The target is the SH2 domain of growth factor receptor-bound protein 2 (Grb2), an adaptor protein that recognizes phosphotyrosine motifs. The site spans several strands, the adjoining loops and the start of a helix.

Target sequence: GGGWYYGRITRADAEKLLSNKHEGAFLIRISESSPGDFSLSVKCPDGVQHFKVLRDAQSKFFLWVVKFNSLNELVEYHRTASVSRSQDVKLRDM

Starting minibinder, 65 residues: MSIYTIILRELNSMINRVSRAIELARKAGASGKVVRSLEEIREALYEIYDEIFEKEDYEDDAAMQ

Predicted starting complex, target first:
């Protein structure tokens, strides 16, 4: 279910939670500087990386190109499609 | 929308464009040097993205205090 939503935690907290986990381990956290925005933190081969979850004019969520109506759909899609444009990293539950 | 988010949107677009350029270059049989140079540009764009995003997050962390 929603085991990946960590709400209001800092970038540093996310790094601590994910640093010892397997590649693809991830969480969604809330951005305070952009209300209504989310951040995705992921354990990648070279450490924990962070991705801004962007919104378009229709309030759809996206990381790069493909748009989604919800965070859950974004997460489910990226279990099989890399979250990184430079590395092949797919989301896996902690 | 914060200025950092605006910059991140621009960087996102640039990373998408260079990734497409890499795909097209490989399909066209471009030299290893051309592909490597494009990959280095993408890596530099990711470094900038990460730095800008870290600044945005740092301001969020301060606000949480």
């Amino acid at each position: 279910g929603g085991g990946w939503y960590y709400g209001r935690i800092t970038r540093a907290d996310a790094e601590k939670l994910l640093s010892n986990k397997h590649e693809g381990a991830f969480l969604i956290r809330i951005s305070e500087s952009s209300p209504g925005d989310f951040s995705l933190s992921v354990k990648c081969p070279d450490g924990v990386q962070h991705f801004k979850v962007l919104r378009d004019a229709q309030s759809k969520f996206f990381l790069w190109v493909v748009k989604f109506n919800s965070l859950n759909e974004l997460v489910e899609y990226h279990r099989t499609a890399s979250v990184s444009r430079s590395q092949d990293v797919k989301l896996r539950d902690m | 929308m914060s200025i950092y988010t605006i910059i991140l949107r621009e960087l996102n677009s640039m990373i998408n464009r260079v990734s497409r350029a890499i795909e097209l270059a490989r399909k066209a049989g471009a030299s290893g040097k051309v592909v490597r140079s494009l990959e280095e540009i993408r890596e530099a764009l990711y470094e900038i993205y990460d730095e800008i995003f870290e600044k945005e997050d740092y301001e969020d962390d301060a606000a949480m205090q």

At one end of the site, target R11 and R29 form a basic patch beside the S31–S34 loop. The target strand carrying H50, F51 and K52 crosses the middle, and target L54, F62, W64 and the S84–S86 loop lie beyond it. The binder meets this surface with two helices. Every structure and effect described here comes from computational prediction, and none has been confirmed by experiment. Each step modifies the parent, meaning the best design so far.

## Step 1: D50S and D57Y

Both substitutions are in helix 2. Binder D50 only grazes target R11, Q49 and H50, while binder D57 forms salt bridges with target R11 and R29.

The predicted effect is strongly unfavorable for binding, and the parent stays. The variant cannot be placed reliably on the target. Removing a negative charge from between two arginines is a plausible cause, though this step does not separate the substitutions.

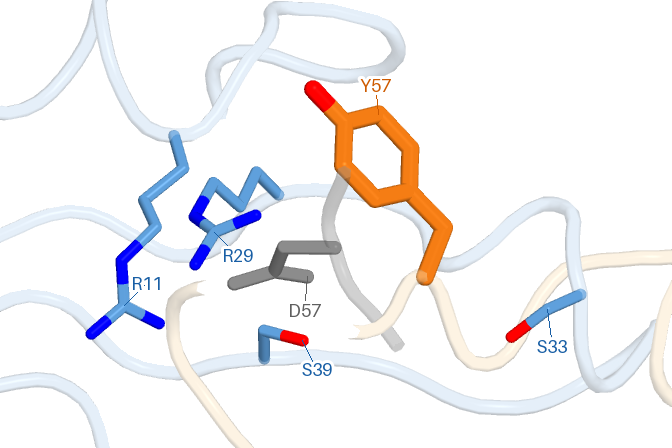
D57Y overlaid on the parent's pose, with the old side chain in gray, the new one in orange, and target R11, R29, S33 and S39 in blue. Here and below, any dashes link polar atoms that lie close in one sampled model; the description keeps to bonds found in a majority of the models.

## Step 2: F53Y and D57N

Binder F53, in helix 2, rests against target H50, F51 and K52. One turn along, binder D57 pairs with the two arginines.

When F53Y and D57N are applied, contact with the target is expected to weaken sharply, so neither is kept. No dependable pose emerges. Both changes nearly preserve shape, which suggests that the added hydroxyl, the missing charge or both are responsible.

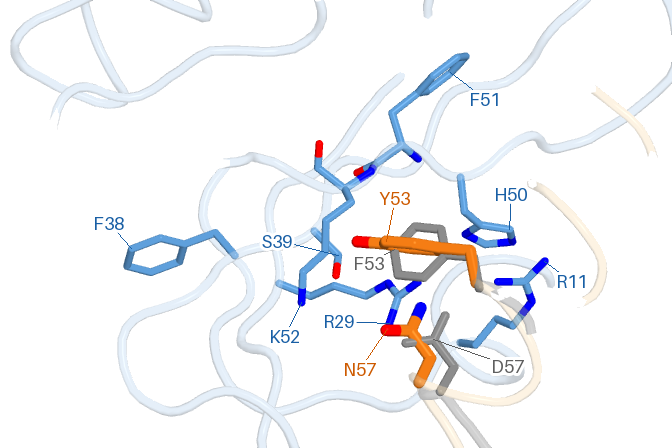
F53Y and D57N overlaid on the parent's pose, near target R11, R29, H50, F51 and K52.

## Step 3: F53N and E54K

This step replaces binder F53, on the target's central strand, and its neighbor E54, which leans on target R11.

The binding prediction for the pair is a large loss, and the parent is retained. The binder's position is too uncertain to read contacts from. Asparagine gives up a broad nonpolar surface and lysine reverses a charge beside an arginine, so either could contribute.

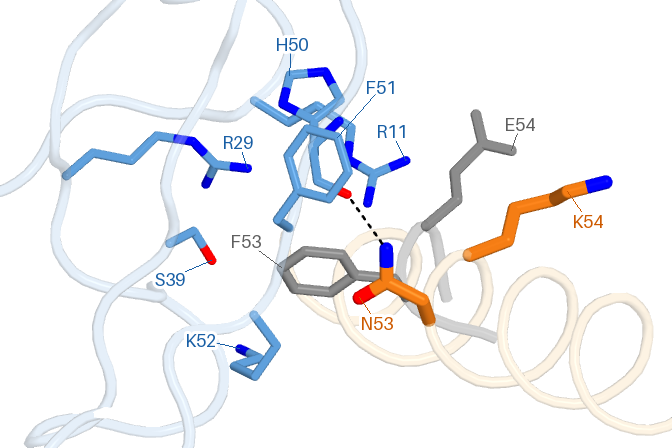
F53N and E54K with target R11, R29, S39, H50, F51 and K52.

## Step 4: R9H and Y46M

Binder R9, in helix 1, hydrogen bonds to the backbone of target R55. Binder Y46, in helix 2, lies against target W64, R85 and S86 and hydrogen bonds to the R85 backbone.

The predicted effect is that binding gets much stronger, and this variant becomes the parent. Binder H9 now sits against target L54 and F62, and binder M46 against target W64. Binder N16 also gains contact with target V65. Both old hydrogen bonds are gone, so this largely hydrophobic region may reward close packing more than polar contacts. The credit belongs to the pair.

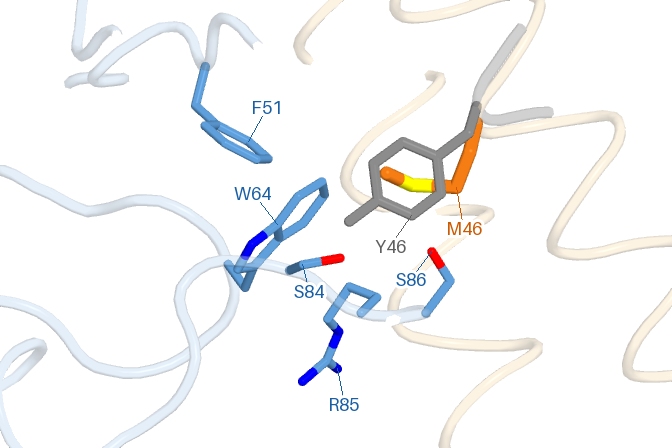
Y46M with target F51, W64, S84, R85 and S86.

## Step 5: D61A

Binder D61, late in helix 2, touches target T10 and, in this parent, hydrogen bonds to the backbone of target R11.

Against this target, D61A has essentially no effect on modelled binding and is not adopted. Alanine keeps the T10 contact without the hydrogen bond, and binder Y49 picks up target F51. This carboxylate appears to contribute little on balance.

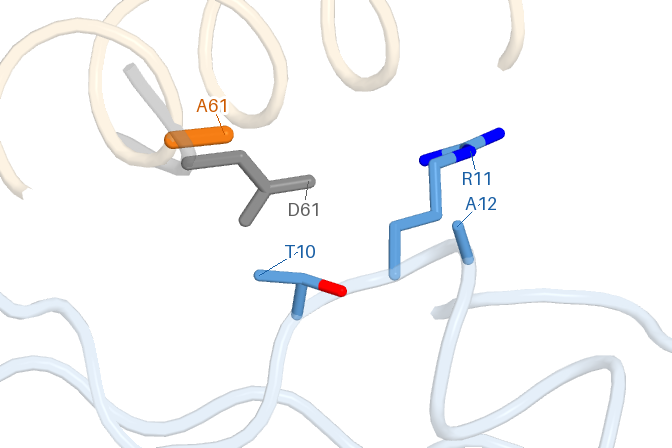
D61A with target T10, R11 and A12.

## Step 6: D50H and E54K

Binder D50 makes only glancing contact with target R11, Q49 and H50, while binder E54 lies alongside target R11.

With D50H and E54K, the computed association improves, and both are carried forward. The new histidine hydrogen bonds to the backbone of target H50 and packs against target F51, while binder K54 still touches R11. Elsewhere, binder N12 gains a hydrogen bond to the target W64 backbone, and binder M46 and Y49 reach target S86 and F51, respectively.

The histidine plausibly fills underused space, although its effect is not isolated. E54K is evidently tolerable here, which points suspicion in step 3 toward F53N.

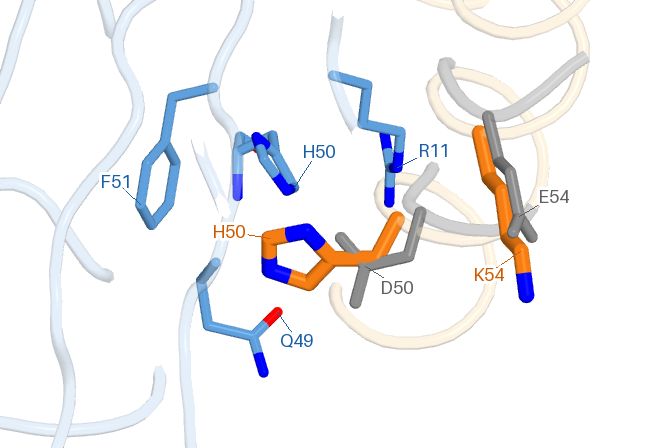
D50H and E54K with target R11, Q49, H50 and F51.

## Step 7: N16K and K54Q

Binder N16, in helix 1, hydrogen bonds to the backbone of target W64 and touches target V65. Binder K54 contacts target R11.

The pair is predicted to be highly unfavorable for binding and is dropped. The binder adopts a different pose, in which K16 scarcely reaches target R55. Binder Q54 meets target Q49 and H50, with backbone-mediated hydrogen bonds to target R11 and H50. Losing the short asparagine's backbone contact may unseat helix 1, but the rearrangement makes blame hard to assign.

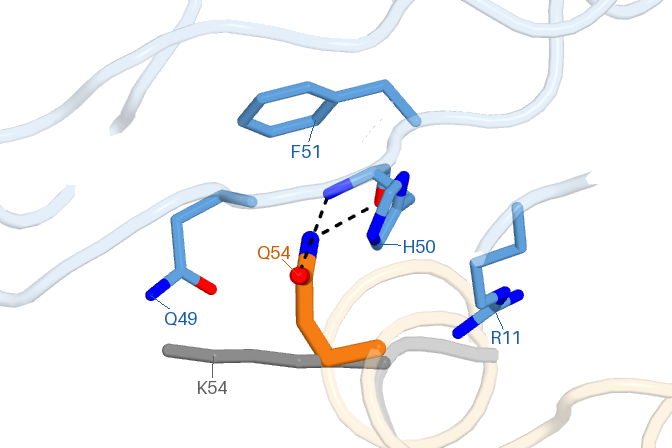
K54Q with target R11, Q49, H50 and F51, the parent overlaid on the variant's pose.

## Step 8: F53L and D60E

Binder F53 now covers target S39 as well as H50, F51 and K52. Binder D60, in helix 2, hydrogen bonds to target S31 and S33 and touches E32 in the same loop.

When both are applied, predicted binding should persist almost unchanged, and the parent stays. Leucine keeps the contacts with target H50, F51 and K52, and glutamate hydrogen bonds to target S31 and the E32 backbone. Binder T5 and E56 lose packing against target K52, and binder N12 loses its bond to target W64. Each replacement preserves the original's general chemistry, which probably explains the tolerance.

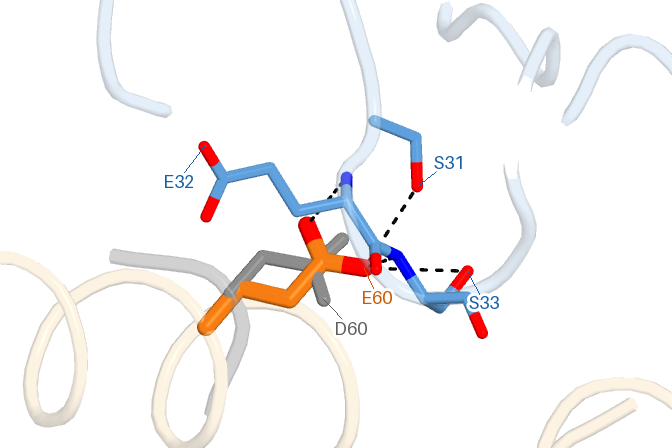
D60E with target S31, E32 and S33.

## Step 9: I15K and D61E

Binder I15, in helix 1, nestles against target W64 and R85. Binder D61 contacts target T10 and the R11 backbone.

The computed verdict on binding is a heavy loss, so the parent stands. The pose shifts, and neither new residue holds a steady contact. Binder R42 and M46 lose interactions with target R85, as does binder T5 with target K52. Since position 61 tolerates alanine, a charge beside the target's tryptophan is the likelier culprit, though the longer glutamate could also matter.

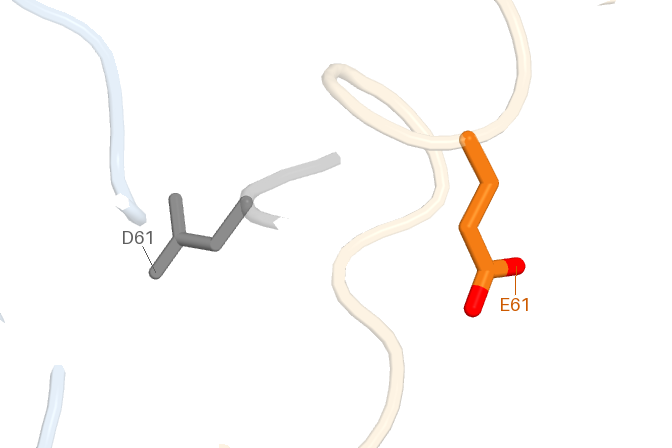
D61E, the parent overlaid on the variant's pose, with no target residue near enough to draw.

## Step 10: F53M and K54R

Binder F53 lies over target S39 and the central strand, and binder K54 rests on target R11.

The expected result is binding that is neither stronger nor weaker, and the parent is unchanged. Methionine still covers target H50, F51 and K52, and arginine still touches R11, although binder T5 and E56 no longer pack against K52. Together with step 8, this suggests that position 53 needs nonpolar bulk but can do without a ring.

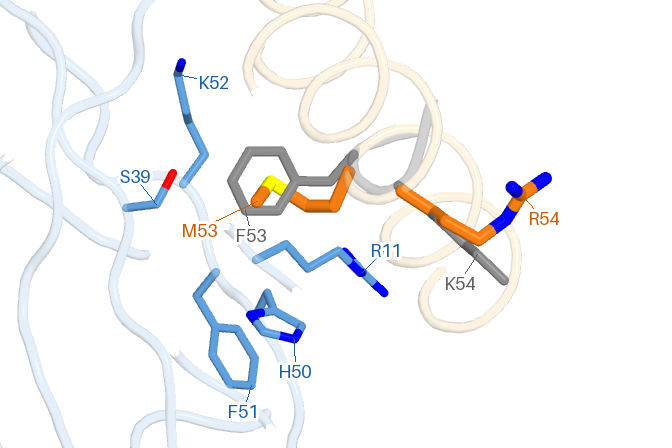
F53M and K54R with target R11, S39, H50, F51 and K52.

## Step 11: D57L

Binder D57, the salt-bridge partner of target R11 and R29, is replaced on its own by a nonpolar residue of similar shape.

For this target, D57L is predicted to be very unfavorable, and it is discarded. Leucine touches target R11 and H50 but cannot form salt bridges. Binder D61 now pairs with R11 and binder H50 bonds to target Q49, while binder H9 and K54 lose contact with target F62 and R11, respectively. The arginines apparently need a carboxylate at position 57, and one a turn away does not compensate.

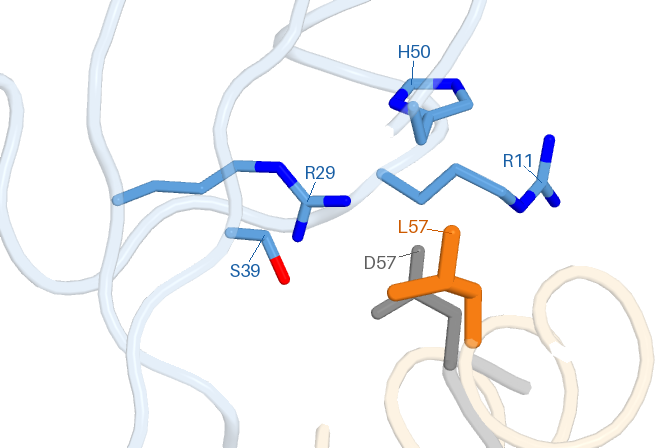
D57L with target R11, R29, S39 and H50.

## Step 12: Y49W

Binder Y49, in helix 2, contacts target F51 and W64 and hydrogen bonds to the backbone of target K52.

With Y49W, the modelled association deteriorates, so tyrosine stays. Tryptophan lies against target F51, K52 and W64 but lacks the hydrogen bond. Binder N12, F53 and D60 also each give up an interaction. The larger ring probably preserves packing while failing to replace the well-placed hydroxyl.

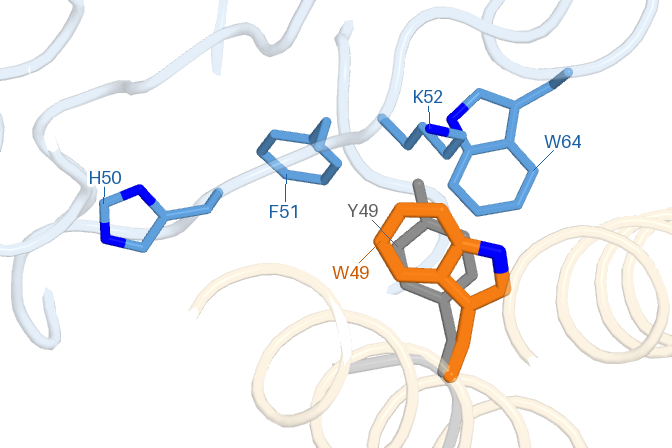
Y49W with target H50, F51, K52 and W64.

## Step 13: F53H

Binder F53, which spans target S39, H50, F51 and K52, becomes a smaller, more polar aromatic residue.

The effect on predicted binding is severely unfavorable, and phenylalanine is kept. There is no trustworthy pose to inspect. Variants with leucine or methionine here hold up, whereas those with histidine, asparagine or tyrosine do not, so this patch seems to reject polar groups.

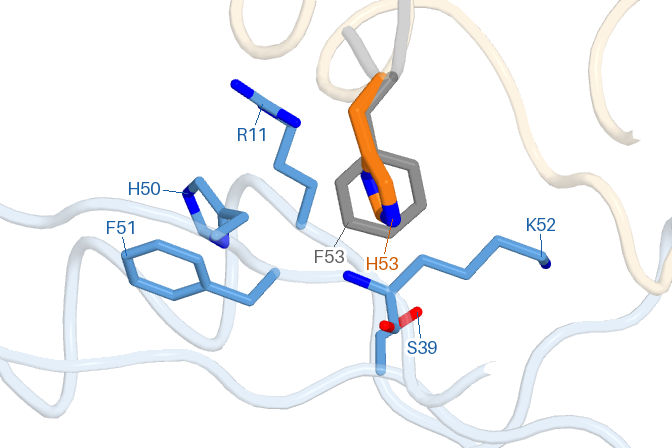
F53H overlaid on the parent's pose, near target R11, S39, H50, F51 and K52.

## Step 14: N16F and D57R

Binder N16 contacts target V65 and the W64 backbone, and binder D57 bridges target R11 and R29.

Once N16F and D57R are made, the hold on the target is expected to weaken greatly, and both are set aside. The prediction does not settle on a pose. An arginine facing two arginines should be repelled, and phenylalanine cannot reproduce asparagine's hydrogen bond, so both may hurt.

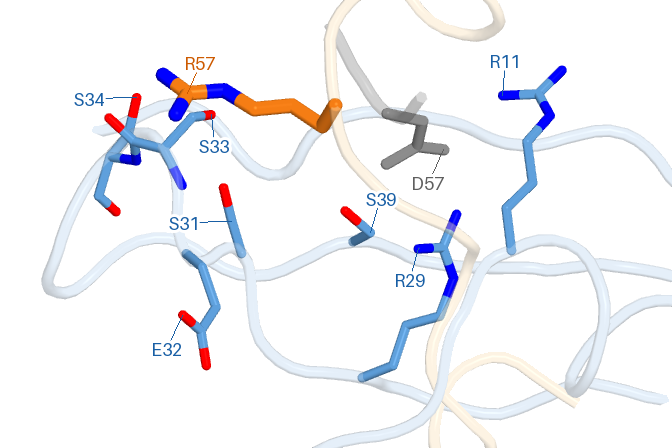
D57R overlaid on the parent's pose, near target R11, R29, S39 and the S31–S34 loop.

## Step 15: Y49L and D60E

Binder Y49 touches target F51 and W64 and bonds to the K52 backbone. Binder D60 bonds to target S31 and S33.

The forecast for binding is a major loss, and the parent remains. In a shifted pose, binder L49 meets target K52 and L54, and binder E60 merely touches target S33. Helix 1 trades contacts with target K52 and L54 for others with R55 and F62. Because D60E is tolerated in step 8, losing tyrosine's ring and hydroxyl is the more probable cause.

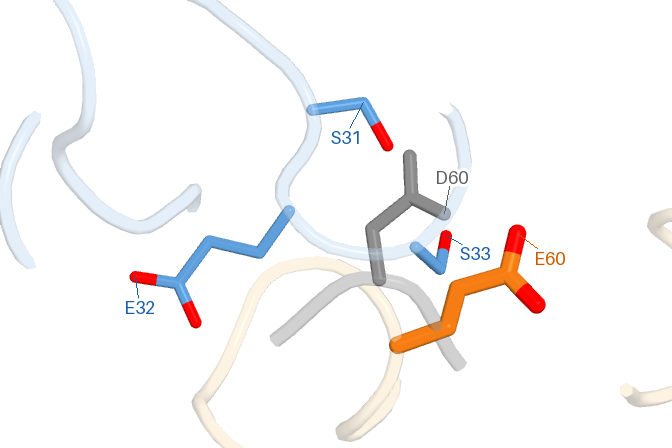
D60E beside target S31, E32 and S33.

## Step 16: N12V

Binder N12, in helix 1, sits against target L54 and W64 and hydrogen bonds to the backbones of target L63 and W64.

The predicted consequence of N12V is stronger binding, and the variant becomes the parent. Valine keeps both packing contacts and loses the hydrogen bonds, so the contacts alone do not explain the gain. A nonpolar side chain may simply cost less to bury beside leucine and tryptophan than an amide does.

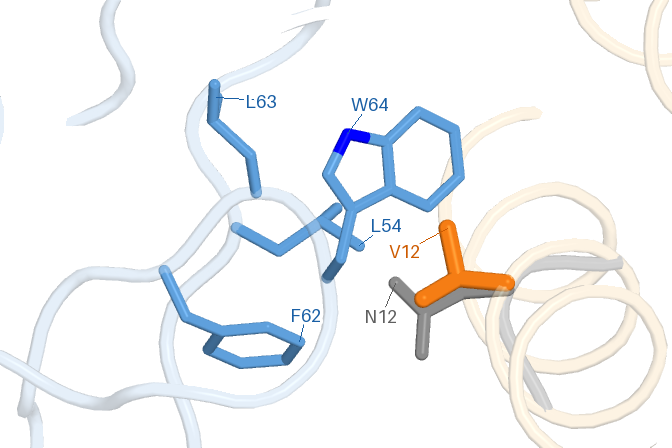
N12V with target L54, F62, L63 and W64.

## What this target wants

The best design comes from step 16. It carries R9H, N12V, Y46M, D50H and E54K, has a confidently modelled interface, and is predicted to bind far better than the starting design.

Final sequence: MSIYTIILHELVSMINRVSRAIELARKAGASGKVVRSLEEIREALMEIYHEIFKKEDYEDDAAMQ

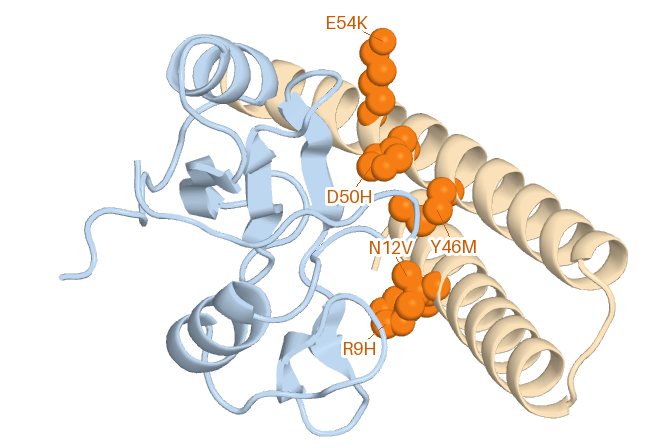
The final complex, with the target in pale blue, the binder in pale orange and the side chains that differ from the start as orange spheres.

The predictions favor a binder anchored by three positions in helix 2. Position 57 suits an aspartate facing target R11 and R29. Position 53 suits a nonpolar side chain over the central strand, whether phenylalanine, leucine or methionine. Position 49 suits tyrosine, which combines packing with a bond to the target K52 backbone.

Around target L54, F62 and W64, the predictions favor close, mostly nonpolar packing from binder V12, I15 and the H9 and M46 pair, with N16 retained as a backbone partner. Histidine at binder position 50 is favored in combination with K54. There is more latitude at binder positions 54 (lysine or arginine) and 61 (aspartate or alanine), and probably at 60, where either acid can reach the target's serine loop.

The changes to avoid are removing or reversing the charge at binder position 57, adding polarity at 53 and replacing the tyrosine at 49. On the less certain evidence of paired substitutions, the predictions also disfavor lysine at 15 and long or bulky side chains at 16.